A helical protein surface that mixes nonpolar and charged side chains poses a double problem: a binder must shield the hydrocarbon from water without burying charges that lack a partner. The target here, a transcriptional regulator from Hyphomicrobiales (possibly a single domain of it), presented such a surface to an 86-residue minibinder.

Target sequence: MNRFEFIDRTHINPQTLEVWLQEEWLLPNAASTDMEFSDIDVARAALILDLKERLGVNDEGVGVILHLVDQVHGLRQFAASLMSTTSDEAIGKVGSSQL

Starting binder: QEIFFSASDLYAFLPIYILFADDDDDDEDLSARFDSDTNTLYVTKNGVEYKYKASFDFENEKTPIYLSEEKLKELAKRIKRYLDFL

All structures and effects on binding were computed, and none was measured. Each design was made from the best one so far, the incumbent, and compared with it. Residues belong to the binder unless identified as the target's.

## Design 1: D9E

D9, in helix 1, had no lasting contact with the target. Per the model, D9E probably left recognition intact. Glutamate kept the charge and likewise found no partner, and the starting binder remained the incumbent.

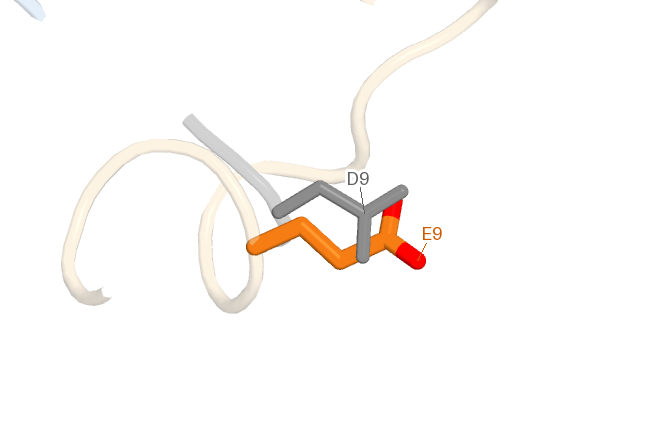
D9E, with the old side chain gray and the new one orange; target residues, blue in close-ups, are too distant to appear here. Each close-up shows one of several predicted models, with close polar atoms joined by dashes; the description keeps to bonds found in a majority of the models.

## Design 2: I65K and Y82G

I65, in strand 5, rested on target G61, while Y82, in helix 2, lay against target A43, R44, L47 and V69. The I65K/Y82G variant was predicted to be a far weaker binder than the incumbent. It could not be placed reliably on the target. Either introducing a charge or removing the ring could have been responsible.

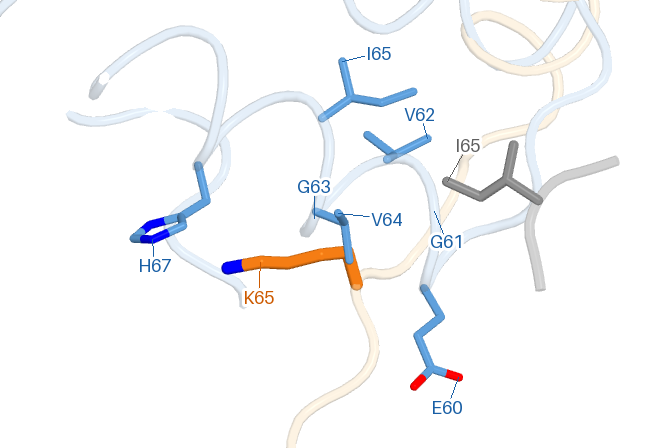
I65K, laid onto the earlier pose, near target E60, G61, V64 and I65.

## Design 3: D25E

The loop residue D25 had no steady partner on the target. In the calculations, D25E appeared to be neutral. The longer acid also stayed out of contact, and the replacement was not kept.

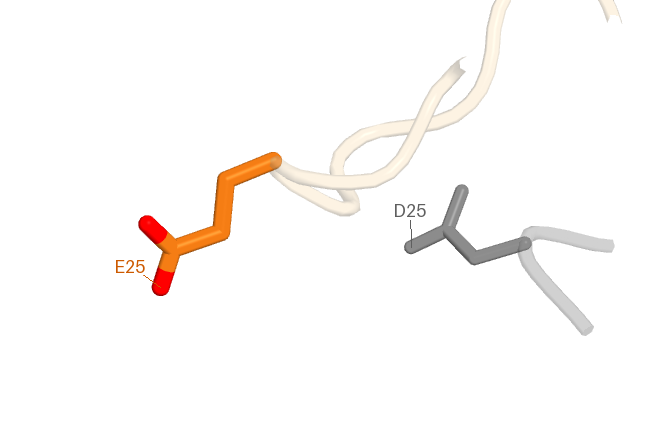
D25E, with the old binder laid onto the new pose and no target residue in range.

## Design 4: R78M and I79D

In helix 2, R78 formed a salt bridge with target D50, touched target L47 and lay near the like charge of target R54. I79 met target V69. Per the model, R78M with I79D probably impaired recognition severely, and no trustworthy complex emerged. Losing an ion pair and forcing a carboxylate against valine were both plausible causes.

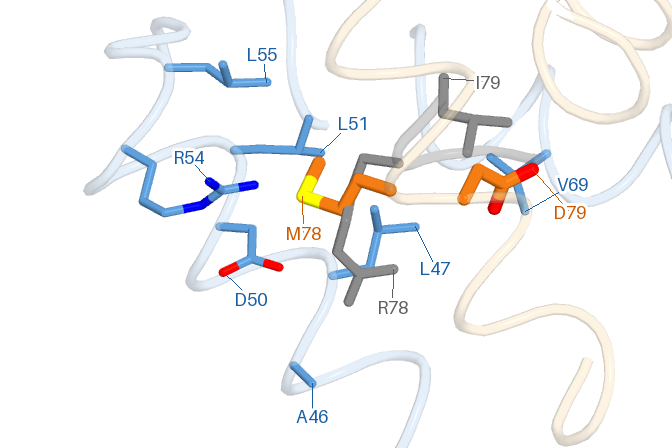
R78M and I79D with target L47, D50, R54 and V69.

## Design 5: P15V

P15, in helix 1, touched target V72. The P15V variant was predicted to be a far stronger binder and became the incumbent. The binder shifted: V15 met target L75, Y11 reached target V72, and L19 reached both, while R78 left target L47. Proline lacks the amide hydrogen used in helical hydrogen bonds, so its removal may have let helix 1 settle along this nonpolar patch.

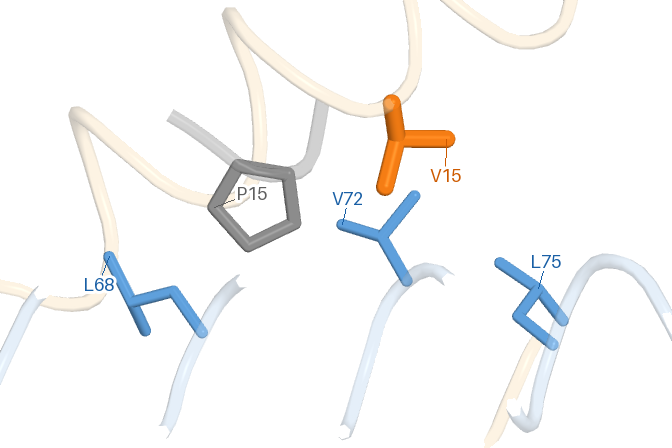
P15V with target L68, V72 and L75.

## Design 6: A7V and D84F

A7, in helix 1, grazed target V64 and L68, and D84, in helix 2, formed a salt bridge with target R76. In the calculations, A7V with D84F appeared to compromise binding. V7 made fuller contact, but F84 only brushed target R76, and V15 and T63 lost target L75 and V64, respectively. The cost may have come from the missing ion pair, crowding at position 7, or both.

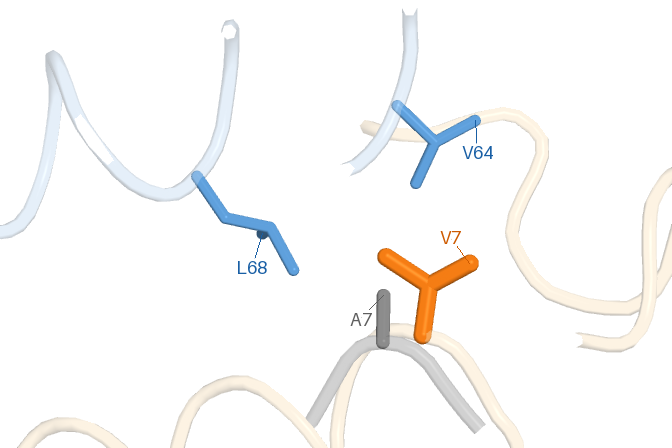
A7V with target V64 and L68.

## Design 7: A7Y and Y52I

A7 lightly touched target V64 and L68, while Y52, in strand 4, rested on target L75. Per the model, A7Y with Y52I probably impaired recognition. Y7 lay against target G61 and V64, and I52 retained target L75. Despite gains by I18 and L83, helix 1 gave up contacts at L14, V15 and L19, suggesting that the bulky ring disturbed its seating.

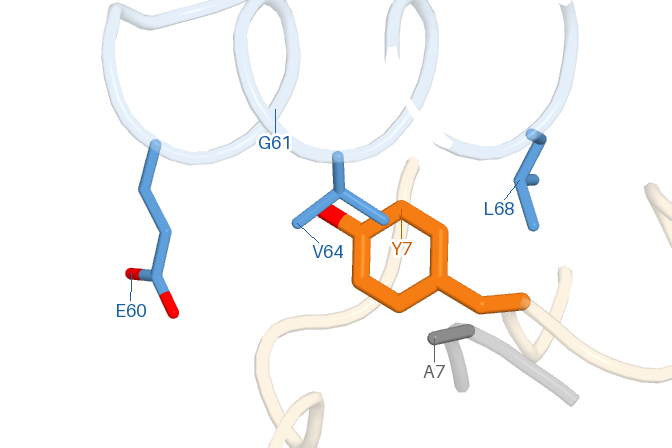
A7Y with target E60, G61, V64 and L68.

## Design 8: V15I and L19M

In helix 1, V15 touched target L75, and L19 spanned target V72, L75 and R76. The V15I/L19M variant was predicted to bind more weakly than the incumbent. I15 added target V72, and I18 and F56 also gained contacts, but M19 held only target R76. Side-chain shape may therefore have mattered here beyond hydrophobicity, although neither replacement was tried alone.

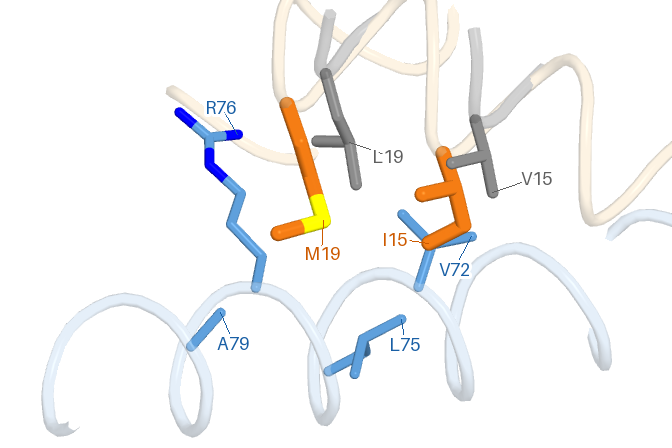
V15I and L19M with target V72, L75 and R76.

## Design 9: E74F

E74, in helix 2, formed a salt bridge with target R54 and touched target L55. In the calculations, E74F appeared to be neutral and was not kept. The ring lay across target D50, R54 and L55, so added packing may have offset the lost ion pair.

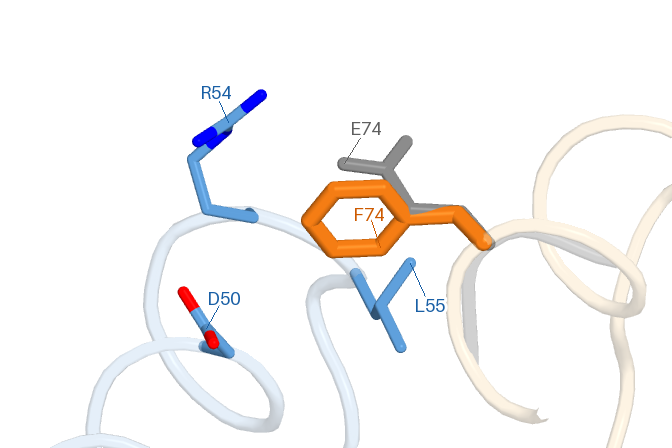
E74F with target D50, R54 and L55.

## Design 10: A54S and F56Y

The loop residue A54 had no steady partner, while nearby F56 lay against target H67 and Q71. Per the model, A54S with F56Y probably enhanced recognition, and both were carried forward. S54 formed a hydrogen bond to target Q71 as S55 lost its own, and Y56 preserved the ring contacts. A better-placed bond to the glutamine could explain the gain, but the tyrosine may also have contributed.

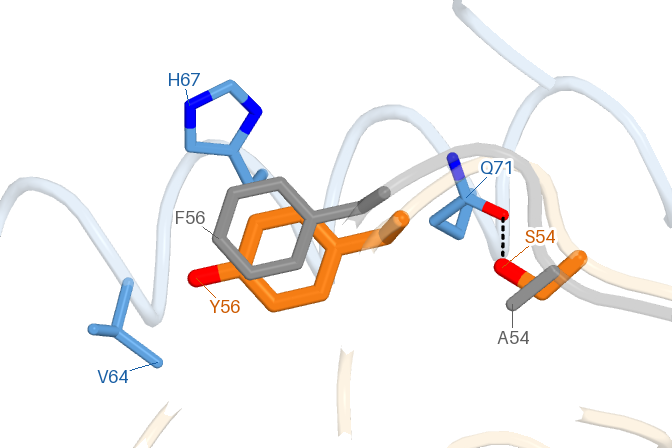
A54S and F56Y with target V64, H67 and Q71.

## Design 11: K51S

K51, in strand 4, made no lasting target contact. The K51S variant was predicted to bind about as well as the incumbent, which stood. Serine also found no partner, and a new contact between Y52 and target F78 brought no evident benefit.

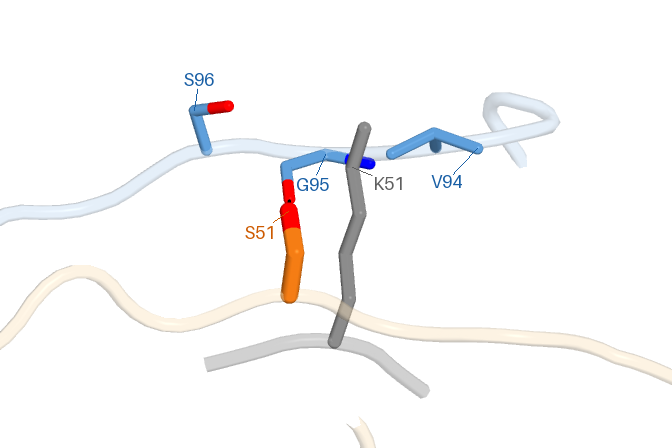
K51S with target V94, G95 and S96.

## Design 12: T38L

T38 occupied a loop outside the interface. In the calculations, T38L appeared to be neutral and was set aside. Leucine stayed clear of the target. Elsewhere, Y52 met target F78 and R78 met target L47, gains perhaps balanced by R81 approaching the like charge of target R54.

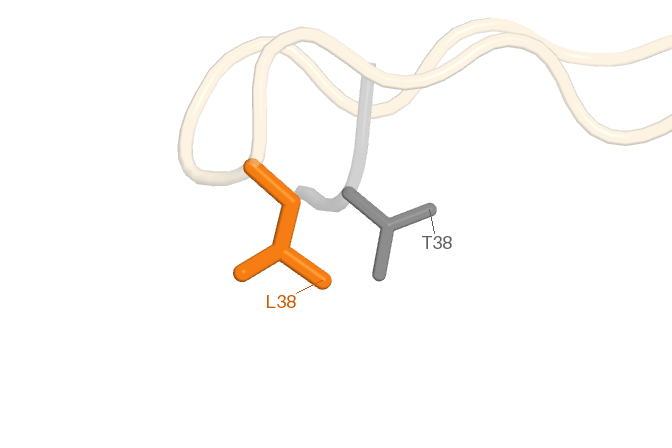
T38L, with no target residue near enough to be drawn.

## Design 13: Y82M and L86N

Y82 covered target A43, R44, L47 and V69 and hydrogen-bonded to that arginine. The terminal L86 touched target I40 and H73. Per the model, Y82M with L86N probably impaired recognition severely. The binder shifted, with M82 retaining only target A43 and L47, and N86 only target I40. Methionine lacks tyrosine's breadth and hydroxyl, and asparagine is a poor nonpolar partner, so either could have loosened this end.

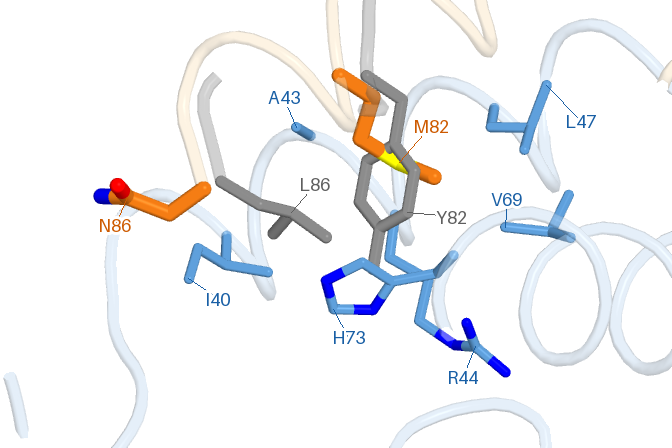
Y82M and L86N with target I40, A43, R44, L47, V69 and H73.

## Design 14: E61S

The loop residue E61 leaned on target V64. The E61S variant was predicted to be a weaker binder than the incumbent. Serine made no steady contact, and T63 also lost target V64, although R78 regained target L47. Glutamate's methylene groups probably supplied packing that serine was too short to provide.

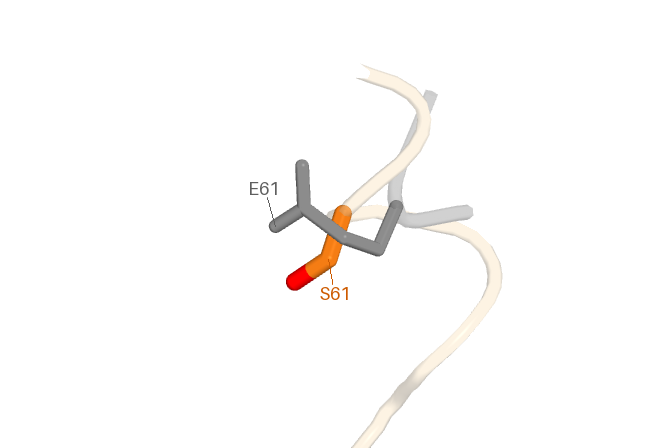
E61S, with the old binder laid onto the new pose and no target residue close enough to show.

## Design 15: A7Y and Y82E

A7 skimmed target V64 and L68, while Y82 engaged target A43, R44, L47 and V69. In the calculations, A7Y with Y82E appeared to compromise binding greatly. In the shifted complex, Y7 touched target V64, E82 kept only target L47, and Y56, T63 and I65 lost contacts. A carboxylate probably suited this largely nonpolar patch poorly, though A7Y may have shared the blame.

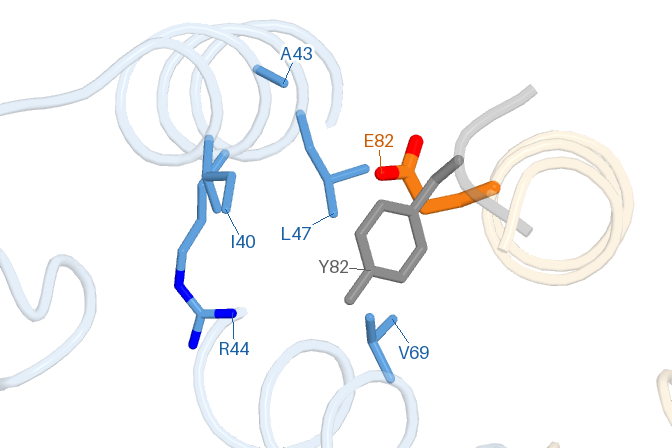
Y82E with target I40, A43, R44, L47 and V69.

## Design 16: F4P and V48K

Neither F4, in strand 1, nor V48, in strand 4, had a steady target partner. Per the model, F4P with V48K probably enhanced recognition, and this design became the incumbent. Neither new residue engaged the target, although I18 gained target V72. The contacts did not readily explain the improvement.

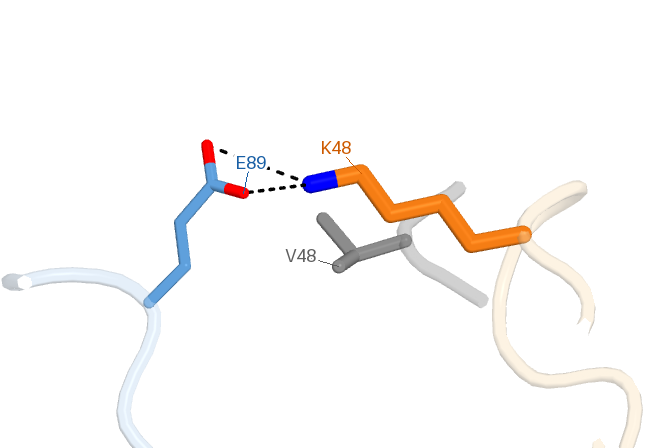
V48K with target E89.

## Design 17: L19P and L67F

L19 spanned target V72, L75 and R76, while L67, in strand 5, just reached target V57. The L19P/L67F variant was predicted to be a far weaker binder than the incumbent. F67 settled against target V57 and I65, but P19 had no steady partner, I18 left target V72, and L83 exchanged its backbone hydrogen bond to target R76 for simple packing. Proline plausibly distorted helix 1, although a cost from F67 could not be excluded.

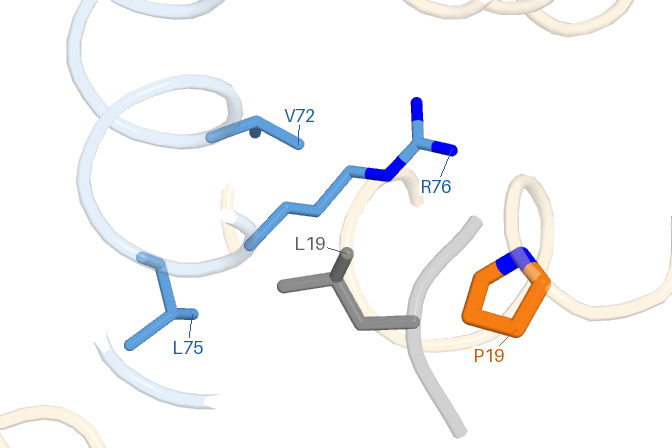
L19P with target V72, L75 and R76.

## Design 18: Y52I

Y52 now rested on target L75 and F78. In the calculations, Y52I appeared to be neutral and was not kept. Isoleucine retained only target L75, suggesting that the ring was dispensable. This pointed to A7Y as the liability in design 7, though that design had a different parent.

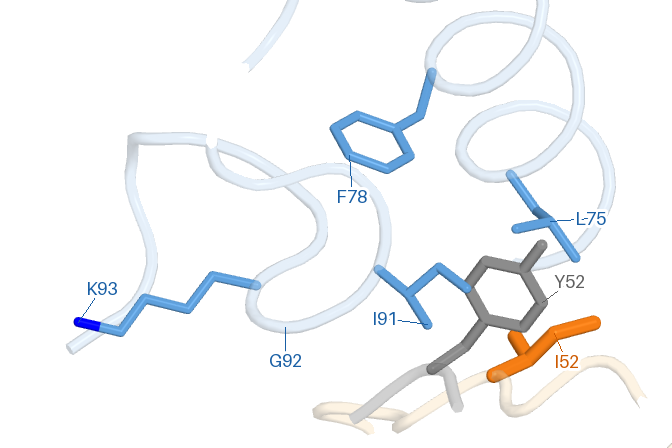
Y52I with target L75, F78 and I91.

## What the predictions favored

The best design was design 16, which carried F4P, P15V, V48K, A54S and F56Y. Its interface was modelled with confidence, and it was predicted to bind far better than the starting binder.

Final binder: QEIPFSASDLYAFLVIYILFADDDDDDEDLSARFDSDTNTLYVTKNGKEYKYKSSYDFENEKTPIYLSEEKLKELAKRIKRYLDFL

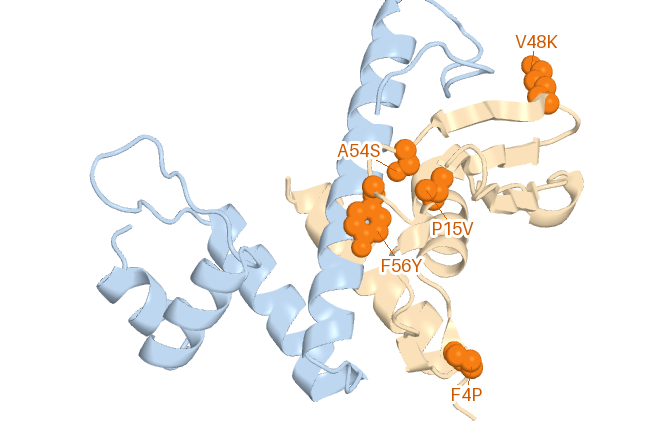
The final complex, with the target pale blue, the binder pale orange and the side chains that differ from the start as orange spheres.

The predictions favored a nonpolar face on helix 1, formed by L10, Y11, L14, V15, I18 and L19, against target L68, V72 and L75. Valine in place of proline at position 15 gave the clearest gain. In the loops, they favored S54 and Y56 together, offering a hydroxyl and a ring to target Q71, and a side chain at position 61 long enough to reach target V64.

Along helix 2 and the terminus, the preferred design placed aliphatic L75, I79, L83 and L86 on the target's helices, with tyrosine at position 82 covering target A43, R44, L47 and V69. R78 and D84 supplied charges complementary to target D50 and R76, whereas the salt bridge at position 74 could be traded for aromatic packing.

The predictions disfavored proline at positions 15 and 19, added bulk at position 7, smaller or charged residues at position 82, and polar residues at positions 65, 79 and 86. Apart from position 15, these cautions rested on paired replacements and were less certain individually. Single replacements at positions without target contacts made little predicted difference.